The target is a bacterial histidine phosphatase family protein.

Target sequence: MKMNFIPSFLTYMLLNFSTVLFAANSVETPNLENSINDTQLISGLRHGGYILYFRHGKTNHNTFDSDRINLKNCATQRLLSEEGRKEMSWIGDVIRQLDIKIGAVISSPYCRSIDTATLAFGSTEIHPDLKHTIIADEATMNLQAKALQKMLSKIPTTEGANDVLSAHTANLQEAVGIWPKPEGVAIVFKPEGNSFKYIATIRPTDWQRLLKVAGQ

Starting nanobody, numbered sequentially along the chain: QVQLQESGGGLVQPGGSLRLSCAASGLTSSILATGWFRQAPGKEREFVAMISSDGDDTDYADSVKGRFTISRDNGKNTVYLQMDSLKPEDTAVYYCAARVRIRTTGIYIDLKYSWGQGTQVTVSS

Modelled complex:
């Protein structure tokens, strides 16, 4: 006798519990479906209280990082391409046109992440725990993942504003199990103090659609 | 769990080439990045190269940059290390390593390395 009812309910209850306490779990490779529609997303971002995690903009993938100690020297790093710089400036313009207020802006010390933040939002603070993690030892990668979870849990302190984090692919994957794709993507989280929820993925090309929705 | 199986080690002359393979099996959806570490006699294990499971992100130790290339197949379960311009200093046991997300009891994330058994590479005239 097949009882699809019981397995479905148990799976639903487990997924709901995990989703409430942790955003999407890492082992269920995220095919990220937005939890709200475009109108709700725009309205929510205008009200504030969200965190936008940006993966740095498009880079020139023919170049590589060659000095992971002196991160202040941009000449030794893979940098934003000309296209990536223009795209991040444009995304910043769209966010302003949508009347979305930005409060704190915090980036990785890598120049591509700093430039992403400054081109879109004007300025940024730097947090070392947002540093690229793909080669970190076991202790360091767990510490950085915990730090990012805490950052994603922190409710923005500027009334009506959203906070921005600008960092890398591996940081988000290791902390919450989300592959942020493509370069320049924003992953929207709702912080709740001691936890957070995944809300939406905004790819660079989605901003044009959001402008159209907001003009209605 | 994740199991890693290395292959492709051997003896090669200075200036030669080898290609290492690492096949992953088990709970491969939990793998975030796969790469290589090496350990020469009397030395500590050191990082060599790493590639993220989505293929977008790679990194190399300074000592192998420009000579070694890490890649992965389209099926996402095998990672390769192409080793060119080999030097006697590259002689070591090479270990495949995967960065793995593990759920423990409760809600907290636990990140670990999973290791292969190693394959010997010897660069000698």
């Amino acid at each position: 006798m097949k009882m699809n009812f019981i397995p479905s309910f148990l799976t639903y209850m487990l997924l709901n519990f995990s989703t409430v306490l942790f955003a999407a779990n890492s082992v269920e490779t995220p095919n990220l479906e937005n939890s709200i529609n475009d109108t709700q997303l725009i309205s929510g971002l205008r009200h504030g209280g969200y965190i936008l995690y940006f993966r740095h903009g498009k880079t020139n993938h023919n170049t590589f990082d060659s000095d992971r100690i002196n991160l202040k020297n941009c000449a030794t790093q893979r940098l934003l391409s000309e296209e990536g710089r223009k795209e991040m400036s444009w995304i910043g313009d769209v966010i302003r046109q949508l009347d979305i207020k930005i409060g704190a802006v915090i980036s990785s010390p890598y120049c591509r992440s700093i430039d992403t933040a400054t081109l879109a939002f004007g300025s940024t603070e730097i947090h070392p725990d947002l540093k690229h993690t793909i080669i970190a030892d076991e202790a360091t990668m767990n510490l950085q993942a915990k730090a990012l979870q805490k950052m994603l849990s922190k409710i923005p302190t500027t009334e009506g504003a959203n906070d921005v984090l600008s960092a890398h692919t591996a940081n988000l994957q290791e902390a919450v199990g989300i592959w942020p794709k493509p370069e320049g993507v924003a992953i929207v989280f709702k912080p709740e103090g001691n936890s957070f929820k995944y809300i939406a993925t905004i790819r660079p090309t989605d901003w044009q659609r959001l402008l159209k929705v907001a003009g209605q | 769990q994740v199991q890693l199986q290395e292959s492709g080690g051997g003896l090669v002359q200075p200036g030669g080439s080898l290609r290492l393979s690492c096949a992953a099996s088990g709970l491969t959806s939990s793998i975030l990045a796969t790469g290589w570490f090496r350990q020469a006699p009397g030395k500590e294990r050191e990082f060599v190269a790493m590639i993220s499971s989505d293929g977008d992100d790679t990194d190399y130790a300074d000592s192998v940059k420009g000579r070694f290339t890490i890649s992965r197949d389209n099926g996402k379960n095998t990672v390769y290390l192409q080793m060119d311009s080999l030097k006697p200093e590259d002689t070591a046991v090479y270990y495949c390593a995967a960065r793995v997300r593990i759920r423990t009891t409760g809600i907290y994330i636990d990140l670990k390395y999973s290791w292969g058994q190693g394959t010997q590479v010897t660069v000698s005239s």

All structures and binding outcomes here are computed predictions, not measurements.

The first variant is L32F, in the nanobody's CDR1, where the leucine rests against the target's helical residues Q173 and E174. Per the model, binding moves upward from the starting design. The phenylalanine keeps both contacts and also reaches the target's W179, so the larger ring probably fills space that leucine left open. This variant becomes the template, the best design so far, on which the next change is made.

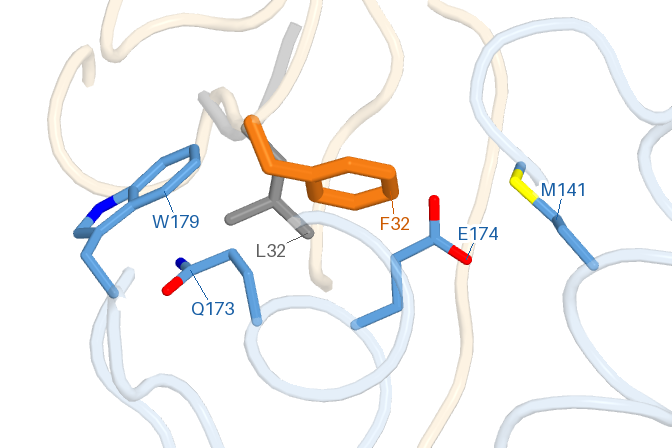
L32F near target M141, Q173, E174 and W179, with the old side chain gray, the new one orange and target residues blue. These views use one predicted model apiece and draw its polar contacts as dashes; only those that persist from model to model count as bonds in the text.

D56P changes a CDR2 aspartate that forms a salt bridge with the target's R55. With proline present, the binder's predicted hold loosens sharply. The model cannot place this variant reliably, so there are no new contacts to read. Proline removes the charge and restricts the backbone, and either could be responsible. We keep D56.

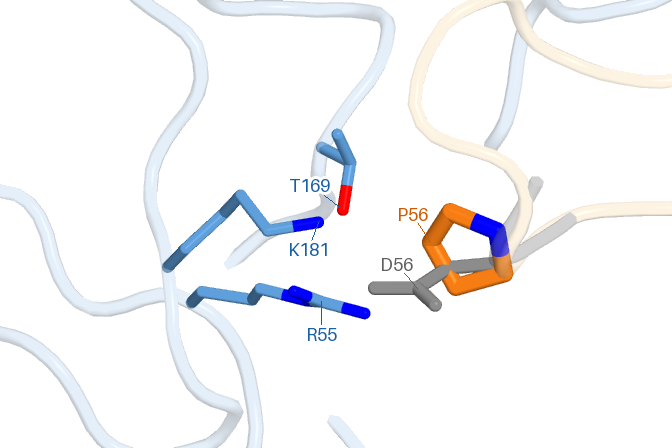
D56P, superposed on the template's pose, with target R55, T169 and K181.

Also in CDR2, D59E lengthens an aspartate that pairs with the target's R68 and touches its I135. Predicted affinity improves. The glutamate keeps the salt bridge, hydrogen-bonds to target H132 and lies along H132, I134 and I135, while the binder's K65 comes to rest against target F64. The extra reach seems to outweigh a close approach to the target's like-charged D65. E59 joins the template.

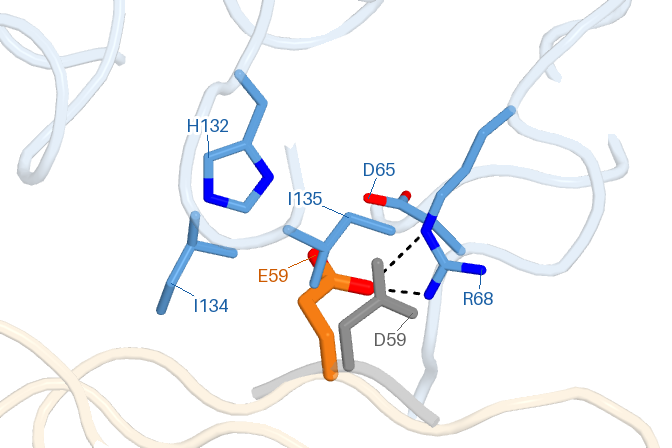
D59E with target D65, R68, H132, I134 and I135.

In CDR3, I107T replaces an isoleucine whose side chain meets the target's F22 and whose backbone hydrogen-bonds to its Q149. The complex is expected to form about as readily as before. Threonine keeps the backbone bond and gives up F22, which suggests that this hydrophobic contact contributes little. The template retains I107.

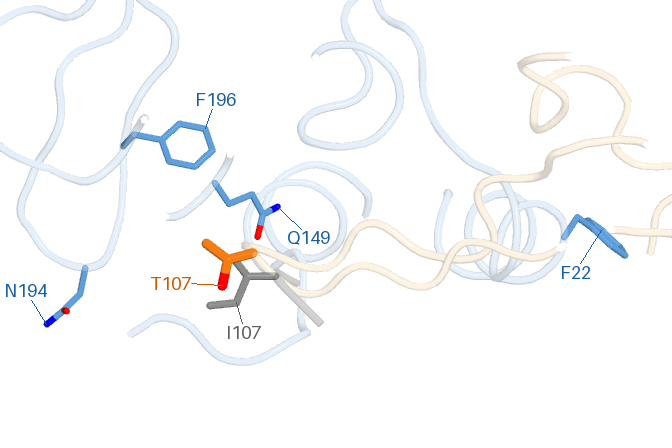
I107T with target F22, Q149, N194 and F196.

I109V shortens a CDR3 side chain that sits among the target's helical residues A145, K146, Q149 and A175. This does essentially nothing to predicted binding. Valine keeps only Q149, and the binder's R101 stops leaning on target E174. The lost contacts apparently matter little here, and the template stays as it is.

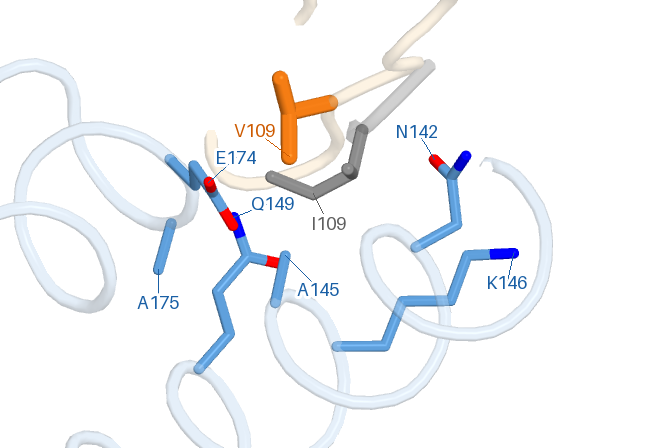
I109V with target A145, K146, Q149 and A175.

Back in CDR2, S52Y puts a large ring in place of a serine that touches the target's W179. The result is a weaker binder in the model. The tyrosine hydrogen-bonds to target H132 and contacts I134, T169, A170 and W179. However, the binder's D57 loses H132 and I134, pairing with target R55 instead, and its E59 loses I135. The ring probably displaces neighbors that were already well placed, so S52 stays.

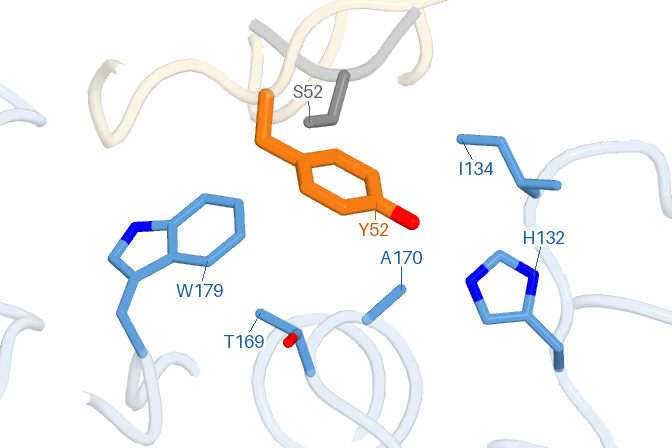
S52Y with target H132, I134, T169, A170 and W179.

G106T/I109V combines the valine substitution with a change at a CDR3 glycine that only grazes the target's F22. The template's I109 still contacts target A145, K146, Q149 and A175. Computed binding moves upward. T106 settles against the target's F196, and V109 keeps all of the isoleucine's partners except A175. The backbone hydrogen bond to Q149 passes from binder I107 to T105 and Y108. Since I109V alone was neutral, the threonine is the likely source of the gain, perhaps by reseating the loop, though it may need the valine to do so. Both changes enter the template.

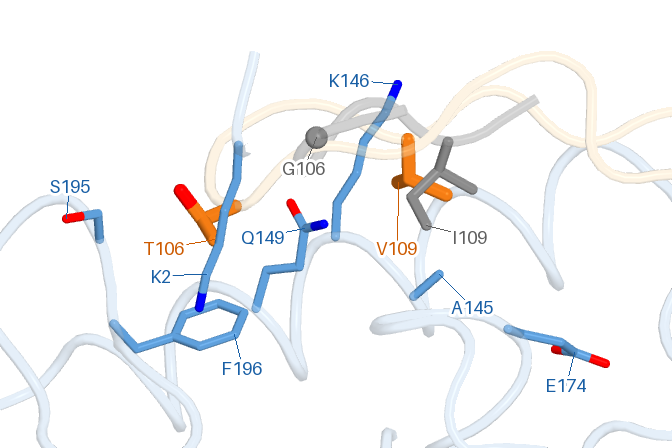
G106T/I109V with target A145, K146, Q149, S195 and F196.

T106G/V109P alters the same pair, the threonine against target F196 and the valine against target A145, K146 and Q149. With these changes, the modelled hold loosens. The glycine has no consistent partner, and the proline only brushes the nearby helices. The binder's T105 loses its backbone bond to Q149, although I107 regains one and Y108 picks up target K146. Poorer side-chain packing is a plausible cause, but the two changes cannot be separated. The template is unchanged.

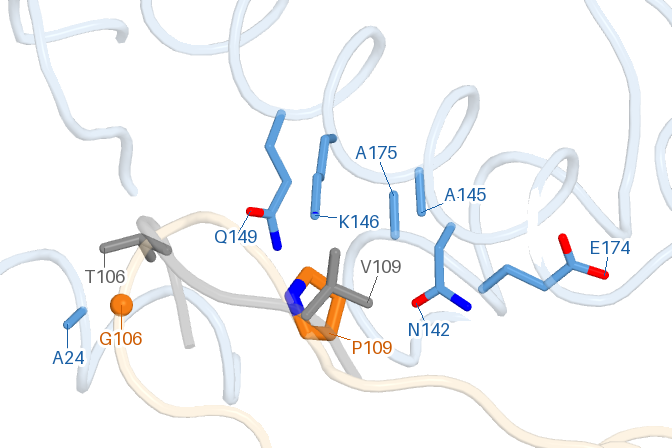
T106G/V109P with target N142, A145, K146, Q149, E174 and A175.

T105W/T106H replaces adjacent CDR3 threonines, the first bonded through its backbone to target Q149 and the second touching target F196. Predicted affinity is reduced. The tryptophan finds no steady contact, the histidine only skims Q149, and the binder's Y108 also loses its backbone bond to that glutamine. One or both rings may be too bulky for the loop to sit as it did. We keep both threonines.

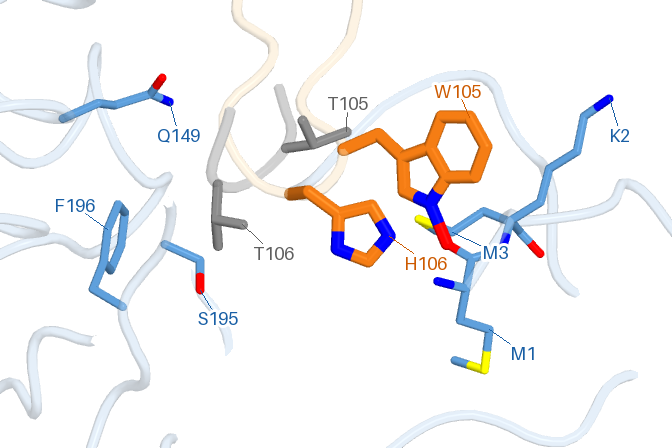
T105W/T106H with target Q149, S195 and F196.

D54S changes a CDR2 aspartate that lies against the target's W179 and K181 and forms a salt bridge with the lysine. The complex is predicted to form less readily. Serine still touches W179 but loses K181 altogether, so the charge pair is probably what makes aspartate useful here. D54 remains.

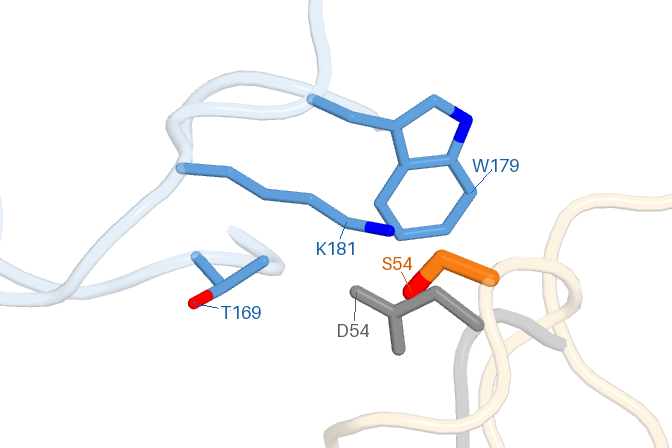
D54S with target T169, W179 and K181.

T104I/L111E makes two changes in CDR3. The threonine touches target V176, while the leucine nestles against target M141, N142 and E174 and makes a backbone hydrogen bond to N142. This variant greatly reduces predicted binding, and the model finds no dependable arrangement for the complex. A carboxylate pushed between a methionine and the acidic E174 is the natural suspect, but neither change is tested alone. Neither is carried forward.

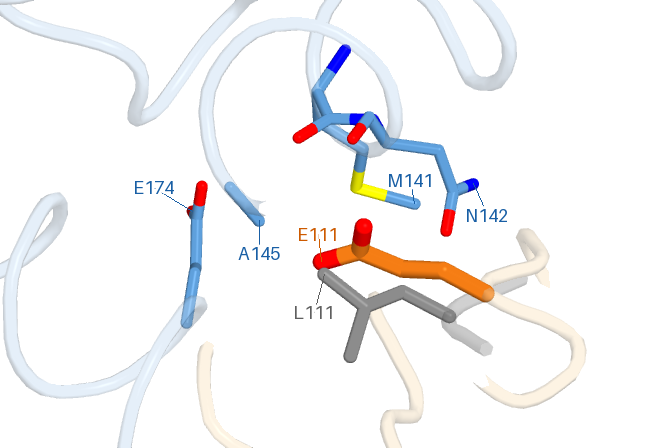
The L111E change, superposed on the template's pose, with target M141, N142, A145 and E174.

T106E puts a longer, charged side chain in place of the threonine that contacts the target's F196. In the model, the variant binds about as well as the template. Glutamate touches F196 too, presumably through its aliphatic stem, which suggests that the contact does not require threonine specifically. The template keeps T106.

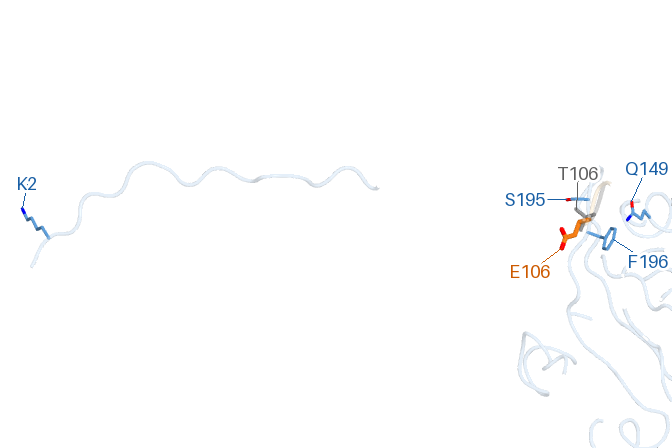
T106E with target K2, Q149, S195 and F196.

R99K concerns a heavily engaged CDR3 arginine. It hydrogen-bonds to the target backbone at T133, I134 and A136, lies against I134 and M141, and forms a salt bridge with E174. Per the model, binding moves upward. Lysine preserves the salt bridge, the M141 contact and the backbone bonds to T133 and I134, but drops the A136 bond and the packing against I134. The contacts alone do not explain the gain, though the smaller charged group may fit more comfortably. K99 goes into the template.

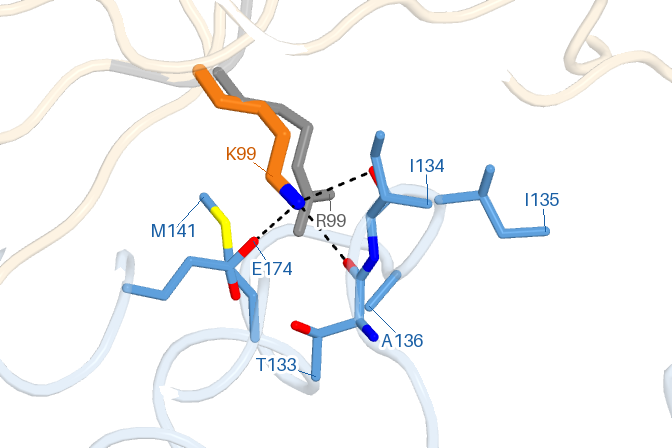
R99K with target T133, I134, A136, M141 and E174.

T106G/V109A trims both the threonine at target F196 and the valine at target A145, K146 and Q149. The binder's expected grip loosens. Glycine and alanine make only glancing contacts, the binder's T104 leaves target V176, and the backbone bond to Q149 shifts from T105 back to I107. As with T106G/V109P, the loop seems less well seated without these side chains, but the loss cannot be assigned to either position. The template stands.

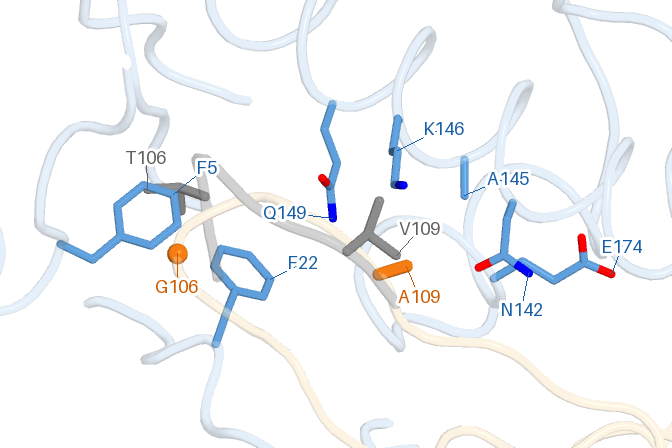
T106G/V109A with target F5, N142, A145, K146, Q149 and E174.

R101L replaces a CDR3 arginine that hydrogen-bonds to the target's Q173 side chain and to the backbone of Q173 and E174. Predicted affinity falls steeply. Leucine makes only faint contact with target A23, A24 and Q173. It has no side-chain donors to offer the backbone carbonyls, which probably accounts for the loss. R101 stays.

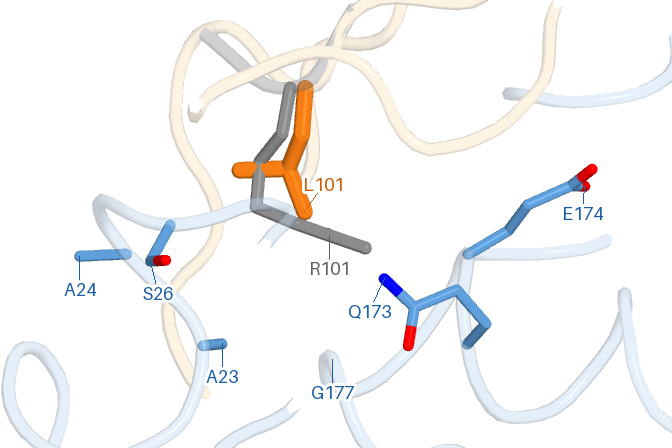
R101L with target A23, A24, Q173 and E174.

The best design overall is therefore the template carrying L32F/D59E/R99K/G106T/I109V. It is predicted to bind far better than the starting nanobody, and the model is confident in its interface.

Final sequence: QVQLQESGGGLVQPGGSLRLSCAASGLTSSIFATGWFRQAPGKEREFVAMISSDGDDTEYADSVKGRFTISRDNGKNTVYLQMDSLKPEDTAVYYCAAKVRIRTTTIYVDLKYSWGQGTQVTVSS

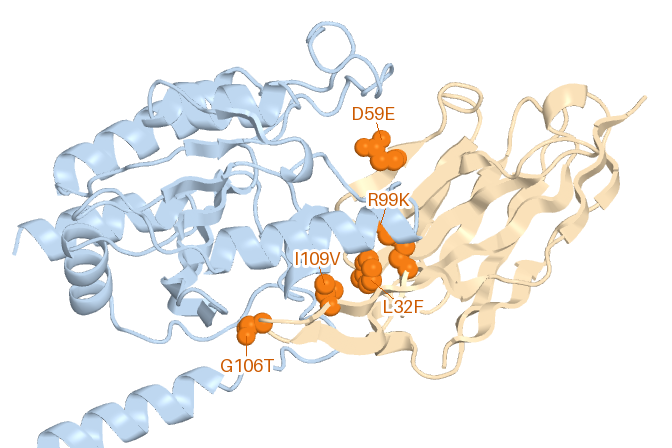
The final complex, with the target pale blue, the binder pale orange and the side chains that differ from the start as orange spheres.

Against this target, the predictions favor a binder that meets the Q173/E174 region with an aromatic ring at position 32, a lysine at 99 and an arginine at 101. The ring also reaches target W179, the lysine pairs with E174 while bonding to the T133 and I134 backbone, and the arginine supplies further hydrogen bonds. In CDR2 they favor acids facing the target's basic residues: D54 for K181, D56 for R55 and the longer E59 for R68. Binder position 52 does better with serine than with a bulky tyrosine.

Further along CDR3, the model prefers a side chain at 106 that can touch target F196, with threonine and glutamate serving about equally, and a branched aliphatic residue at 109 beside target Q149. Position 107 tolerates isoleucine or threonine. Leucine is the safer choice at 111, against target M141, although that evidence comes from a double change. The predictions argue against serine at 54, paired rings at 105 and 106, and glycine at 106 together with alanine or proline at 109. They argue most strongly against proline at 56, leucine at 101 and the T104I/L111E combination.